Engineer: The target is an ADF-H domain-containing protein from an unclassified Amoebophrya, possibly just one domain of it, and the binder is a nanobody.

Target sequence: MSMSGVVLGDGCKELFTQMQLKHNLRYLTFEIKDKKTIVPVAQADKSKTYADFLGILPAGKPLYCLVDVPFTAKTGAETSKMVFVFWCPDDCGVKEKMLYASSKDVLRKTFTGIQCEVQANDKGDLVEADIIKKLM

Starting nanobody: QVQLQESGGGLVQPGGSLRLSCAASGSISSLFYMGWYRQDPGKGRELVALIFQLGSTTYAGSVKGRFTISRDNAKNTVYLEMSSLKPEDTAVYYCNAVKLGPIPGPENFWGQGTQVTVSS

A model of the two together, with the target as the first chain:
């Protein structure tokens, strides 16, 4: 349970575990339903790209996201890392921003092994090259 | 578009058993969950049981230990095994499926319902 009383809904951990272990998804997204429960709201396989992920981010509404970001490591190896993105655009309502911000730790405690977290207020905070620099 | 068809409802005595089936028009392996809701006359639909994409399950407290949800991906079918049935289990039972696509916004699909009546 978070400081806000929001709980992780059924199926969220199962989808995260699948994404983490099977590497089958490009992205997975979650919303808070009824101010009480985090639920998954979108998933996409790896036929979708990072640009496709940026394209689904809602205007005026927060979203919790897990996105798989592929890149070439300094060693030359092709690899990928999962990034937790807290999408929180500036034009969201204050109460909704606070609810999402205070509930994020529910996901952080459950979604173990994520090395990179980014809060984004607009798509300029999510330029792919800048994200890859953080993962290298 | 997922079409759902329930079967297996009927009249049963208290303490009896029934098996409900829900056949889907397409593959169920990609659905986030499938499950069952029920509705008493004059009330809203209430959750009975869900089975998620990787097989985990959730049950309403009133049916836990008496009902079992399962699925057969090859037949695109979900089952509800109901045992130790009580008069309060009398309801129309609706199959439900939820699909998560690449754009936020879960899609809900519902069957037409099947009547279960528990009466002596």
């Amino acid at each position: 349970m978070s400081m806000s009383g929001v709980v992780l809904g059924d199926g969220c951990k199962e989808l995260f575990t699948q994404m983490q272990l099977k590497h089958n998804l490009r992205y997975l997204t979650f919303e808070i339903k009824d101010k009480k429960t985090i639920v998954p709201v979108a998933q996409a396989d790896k036929s979708k790209t990072y640009a496709d992920f940026l394209g689904i981010l809602p205007a005026g509404k927060p979203l919790y996201c897990l996105v798989d970001v592929p890149f070439t490591a300094k060693t030359g190896a092709e690899t990928s890392k999962m990034v937790f993105v807290f999408w929180c655009p500036d034009d969201c309502g204050v109460k909704e921003k606070m609810l999402y911000a205070s509930s994020k730790d529910v996901l952080r405690k459950t979604f173990t092994g994520i090395q990179c977290e980014v809060q984004a207020n607009d798509k300029g905070d999510l330029v792919e090259a800048d994200i890859i620099k953080k993962l290298m | 578009q997922v079409q759902l068809q329930e079967s297996g409802g009927g009249l049963v005595q208290p303490g009896g058993s029934l098996r409900l089936s829900c056949a889907a028009s397409g593959s169920i392996s990609s659905l986030f969950y499938m499950g069952w809701y029920r509705q008493d006359p004059g009330k809203g639909r209430e959750l009975v049981a869900l089975i998620f994409q990787l097989g985990s399950t959730t049950y309403a407290g009133s049916v836990k230990g008496r009902f079992t949800i399962s699925r057969d991906n090859a037949k695109n079918t979900v089952y509800l095994e109901m045992s130790s049935l009580k008069p309060e289990d009398t309801a129309v039972y609706y199959c439900n499926a939820v699909k998560l696509g690449p754009i936020p916004g879960p899609e809900n699909f519902w069957g037409q319902g099947t009547q279960v009546t528990v009466s002596s």

Numbering residues sequentially along each chain, how does this design sit?

Analyst: All structures and outcomes here are computed predictions, unchecked by experiment. In CDR1, the binder's F32 rests against the target's G11, L15 and P40. In CDR2, F52 covers the target's loop residues D10 and G11, and T58 hydrogen-bonds to D10. The binder's L54 and S56 hydrogen-bond to E14 on a target helix, and L54 also reaches Q18.

CDR3 follows the target strand from P40 to Q43. The binder's L100, P104 and P106 lie against it, while G101 and G105 pair their backbones with the target's Q43 and V41. The binder's P102 reaches the target's Y27 and K48. Each mutant is compared with the template, meaning the best design so far.

Engineer: Does the replacement P104F in CDR3 raise binding?

Analyst: It doesn't; predicted binding falls sharply. Proline fits against the target's V41, A42 and I56, whereas the phenylalanine mutant has no reliable placement. Both residues are hydrophobic, so the loss may reflect shape, or the backbone restraint that proline's ring supplies.

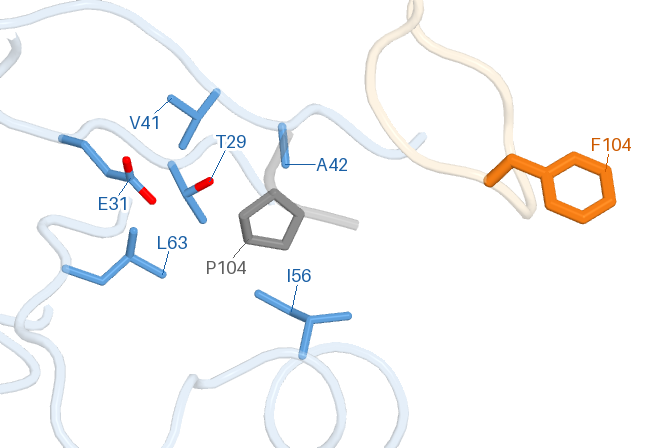
P104F overlaid on the template's pose near the target's V41, A42 and I56, with the old side chain gray, the new one orange and target residues blue. The close-ups each come from a single predicted structure, whose polar contacts are dashed; only those that persist from model to model count as bonds in the text.

Engineer: What is the expected binding outcome of F32L in CDR1?

Analyst: Probably much diminished binding. Phenylalanine spans the target's G11, L15 and P40, and with leucine the complex cannot be modelled with confidence. A smaller, branched side chain may be unable to cover that patch as a flat ring does.

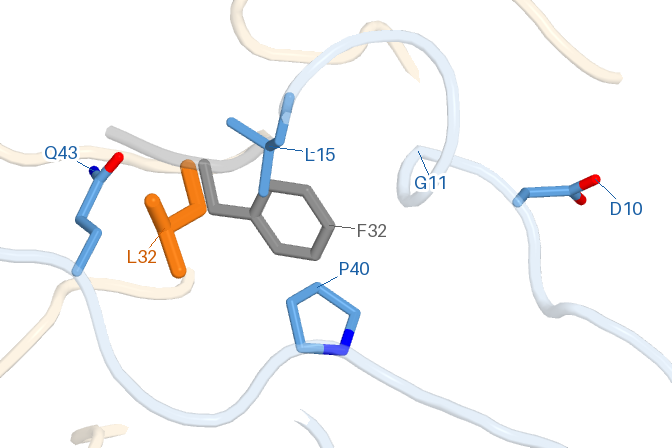
F32L overlaid on the template's pose beside the target's G11, L15 and P40.

Engineer: What verdict would you give P104R?

Analyst: Unfavourable; predicted binding goes down. Arginine only grazes the target's V41 and A42 and misses I56. The binder's L100, G105 and P106 all lose hold of V41, suggesting that the replacement unsettles the surrounding loop. A new contact between the binder's L54 and the target's T17 does not compensate.

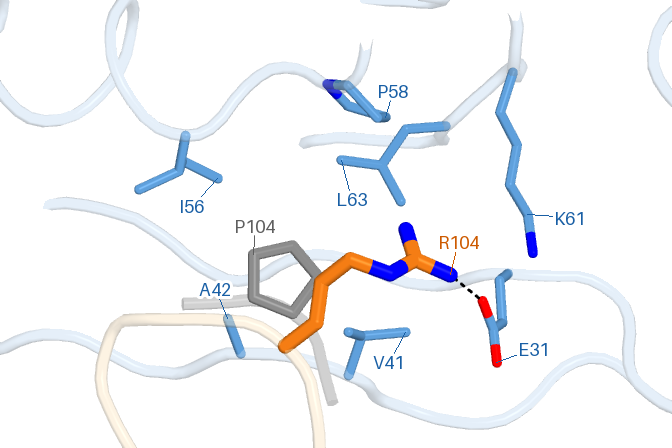
P104R with the target's V41, A42 and I56.

Engineer: Is binding increased, decreased or unchanged by F52M in CDR2?

Analyst: Decreased, in the prediction. Methionine keeps phenylalanine's contacts with the target's D10 and G11 and adds E14, so the contacts alone don't explain the drop. A rigid ring may suit the exposed backbone at glycine better than a flexible chain.

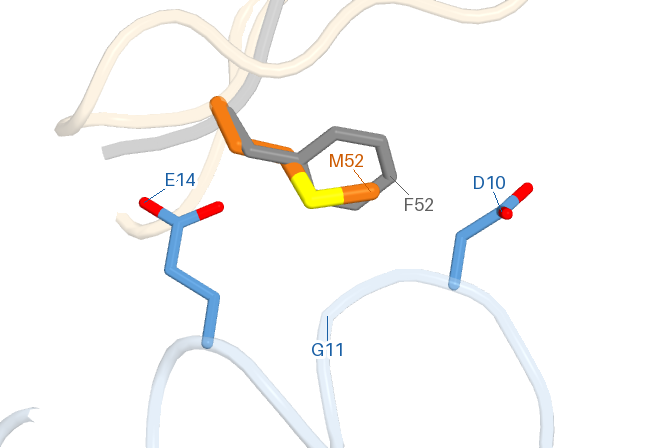
F52M with the target's D10, G11 and E14.

Engineer: Is complex formation favoured or disfavoured by P104W?

Analyst: It is predicted to be disfavoured. Of proline's target partners, tryptophan just brushes V41. The binder's I103 now meets the target's I56, but L100 and P106 come away from V41. The large ring apparently rearranges the loop without fitting into proline's place.

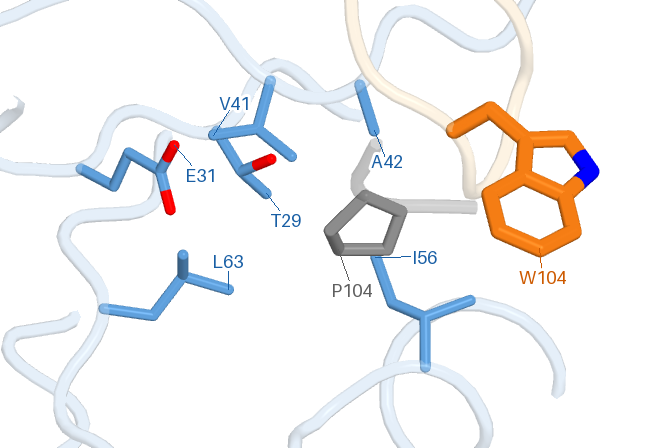
P104W with the target's V41, A42 and I56.

Engineer: Does G105R in CDR3 raise binding?

Analyst: It does, in the prediction, and this mutant becomes the template. Arginine keeps glycine's backbone hydrogen bond to the target's V41 and gains no contact, so the contacts leave the improvement unexplained. One possibility is that replacing a flexible glycine steadies the loop.

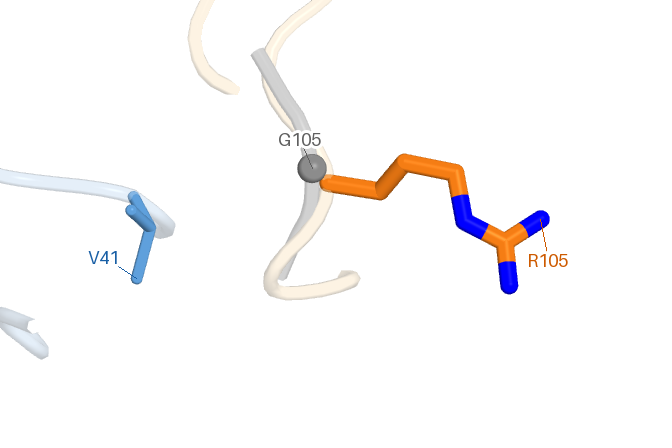
G105R beside the target's V41.

Engineer: With R105 in place, what outcome is expected from P104A?

Analyst: Probably diminished binding. Alanine still touches the target's V41 but gives up A42 and I56. Since a small side chain also does worse, excess bulk cannot be the whole story here. Proline seems to offer both the right reach and a constrained backbone.

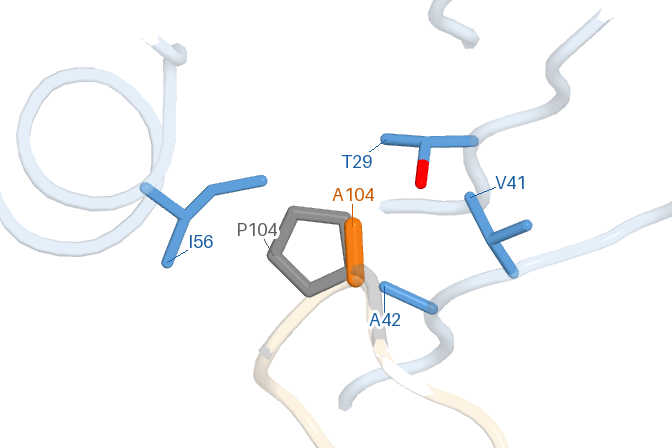
P104A with the target's V41, A42 and I56.

Engineer: What is your verdict on G101I in CDR3?

Analyst: Strongly unfavourable; predicted binding goes far down. Glycine pairs its backbone with the target's Q43, while the isoleucine mutant finds no dependable binding position. A branched side chain could crowd that close approach or oppose the bend the loop needs.

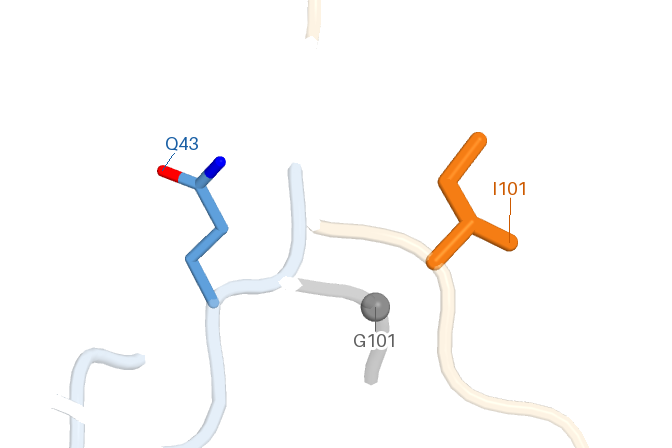
G101I overlaid on the template's pose beside the target's Q43.

Engineer: How would you classify the effect of F32I?

Analyst: Predicted binding is greatly decreased. Isoleucine keeps the target's L15 but loses G11 and P40, and the nanobody shifts. In CDR2, F52 and T58 lose the target's D10, and L54 no longer rests against E14. Together with the leucine result, this suggests that the ring helps position the whole binder.

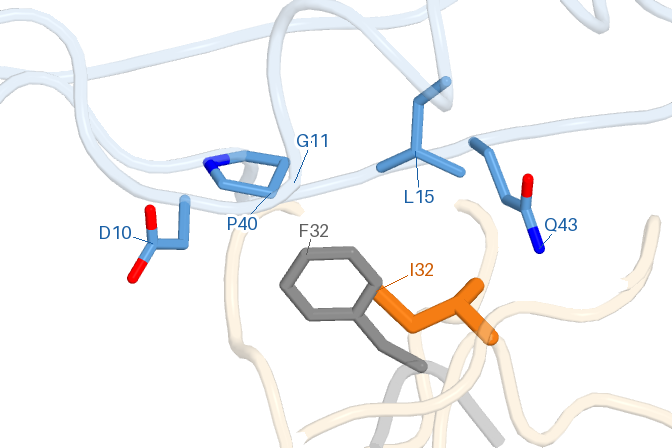
F32I with the target's G11, L15 and P40.

Engineer: Does F52Y favour or disfavour complex formation?

Analyst: It strongly disfavours it in the prediction. Phenylalanine's fit over the target's D10 and G11 gives way to an uncertain placement of the binder. Tyrosine adds only a hydroxyl, which may lack room or a hydrogen-bond partner. Being aromatic is apparently not enough.

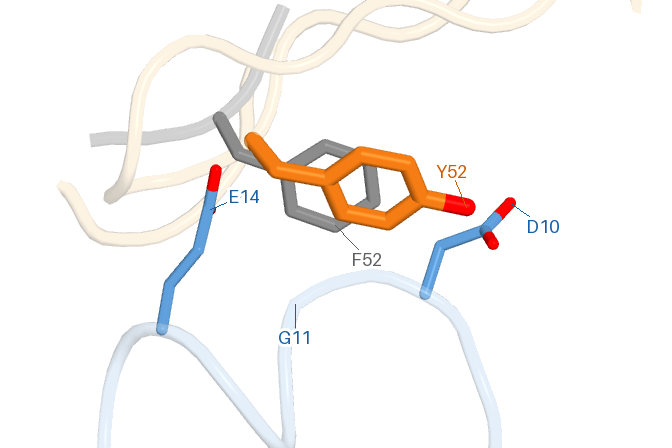
F52Y overlaid on the template's pose near the target's D10, G11 and E14.

Engineer: Does G101A raise binding?

Analyst: It doesn't; it lowers predicted binding substantially. Alanine keeps the backbone bond to the target's Q43, but further along the loop R105 loses its bond to the target's V41. With even a methyl group so costly, the loop may need a backbone shape that glycine adopts most easily.

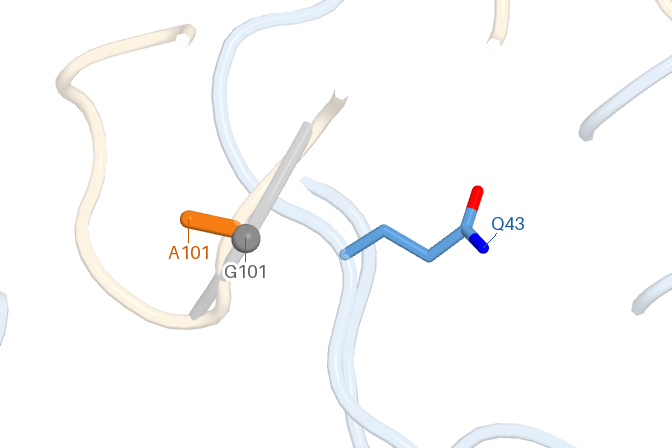
G101A beside the target's Q43.

Engineer: What do you expect from P102K in CDR3?

Analyst: Probably much weaker binding. Proline lies against the target's K48 and hydrogen-bonds through its backbone to Y27. The lysine mutant yields no trustworthy arrangement of the complex. It may suffer from placing a positive charge near K48, from loosening the loop, or both.

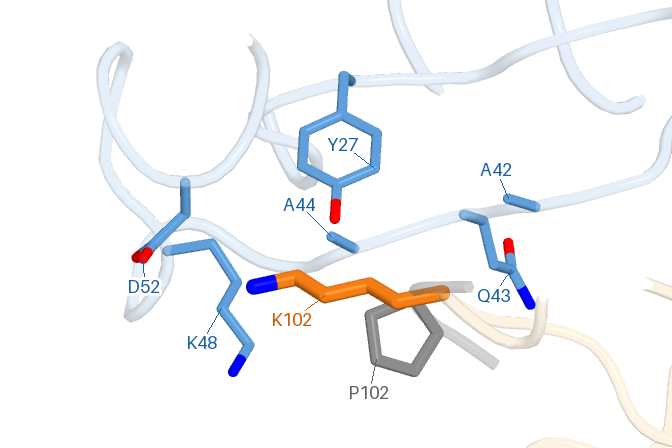
P102K overlaid on the template's pose near the target's Y27 and K48.

Engineer: What verdict does F52R get?

Analyst: Unfavourable; predicted binding drops. Arginine stays against the target's D10 and forms a salt bridge with it, and the binder's L100 gains a backbone hydrogen bond to the target's Q43. Contact with G11 is lost, however. An exposed charge pair competes with water and may be worth less than the ring's fit.

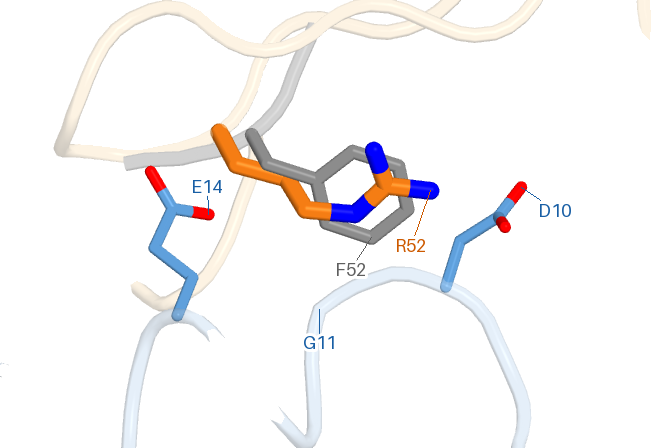
F52R with the target's D10, G11 and E14.

Engineer: Does P104K leave binding increased, decreased or unchanged?

Analyst: Greatly decreased, by prediction. Proline's seat on the target's V41, A42 and I56 is replaced by no credible binding position. A flexible, charged chain seems ill suited to this nonpolar spot, though the uncharged replacements also lose, which points to proline's particular shape.

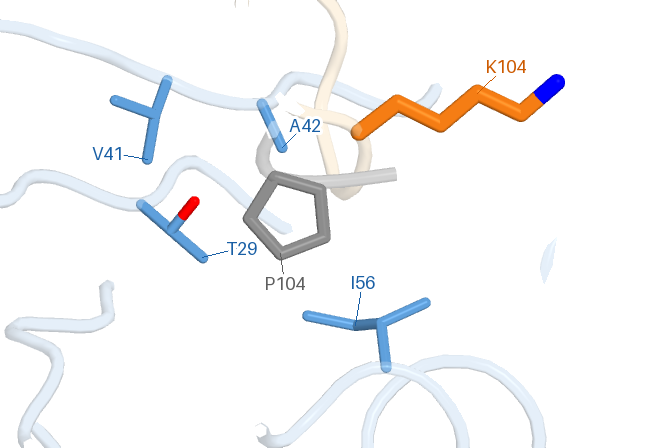
P104K overlaid on the template's pose near the target's V41, A42 and I56.

Engineer: Is complex formation favoured or disfavoured by M34V in CDR1?

Analyst: Favoured, in the prediction, so V34 joins R105 in the template. Neither methionine nor valine makes lasting contact with the target, so any benefit is presumably indirect. This position usually faces a nanobody's core, where valine might adjust the support for the nearby F32.

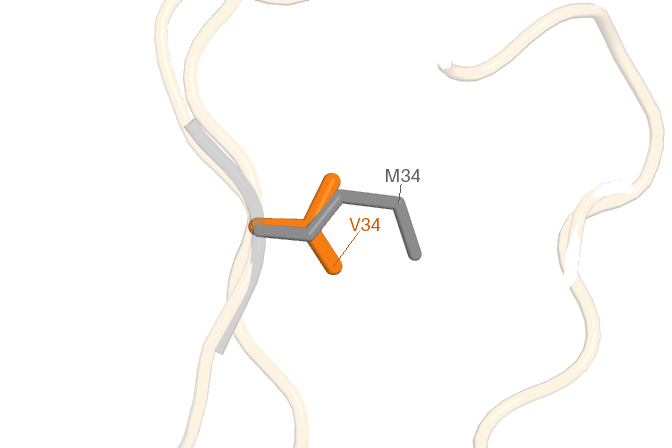
M34V, with no target residue close enough to be drawn.

Engineer: Does F52I raise binding?

Analyst: It doesn't; predicted binding is lower. Isoleucine leaves the target's D10 and G11 and touches E14 instead. The binder's Y33 gains a hydrogen bond to the backbone of D10, without making up the difference. As with the other replacements here, phenylalanine's flat, nonpolar face seems hard to imitate.

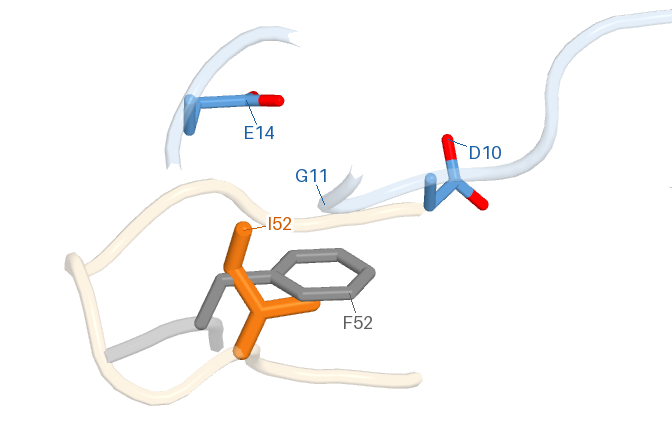
F52I with the target's D10, G11 and E14.

Engineer: Which design is best overall?

Analyst: The one carrying G105R and M34V, which is predicted to bind far better than the start, with a confidently modelled interface.

Final nanobody: QVQLQESGGGLVQPGGSLRLSCAASGSISSLFYVGWYRQDPGKGRELVALIFQLGSTTYAGSVKGRFTISRDNAKNTVYLEMSSLKPEDTAVYYCNAVKLGPIPRPENFWGQGTQVTVSS

Most starting contacts persist, although the backbone bond from position 105 to the target's V41 is no longer evident, and S56 now supplies the backbone bond to the target's E14 in place of L54.

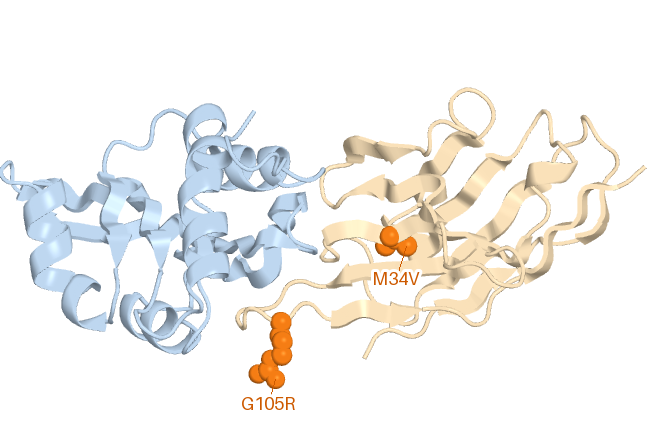
The final complex, with the target pale blue, the binder pale orange and the side chains that differ from the start as orange spheres.

Engineer: What does this target want from a binder?

Analyst: The predictions favour phenylalanine at binder position 32, over the target's G11, L15 and P40, and at 52, over D10 and G11. Along the target strand they favour a precisely shaped CDR3, with glycine at 101 pairing with Q43, proline at 102 beside Y27 and K48, and proline at 104 against V41, A42 and I56. The binder's L54, S56, T58, L100 and P106 add nonpolar contacts and hydrogen bonds, but their preferences are untested.

Arginine at 105 and valine at 34 are favoured without adding side-chain contacts of their own. The predictions argue against aliphatic substitutes for either phenylalanine, a hydroxyl or positive charge at 52, even a small side chain at 101, lysine at 102, and trading the proline at 104 for something smaller, bulkier or charged.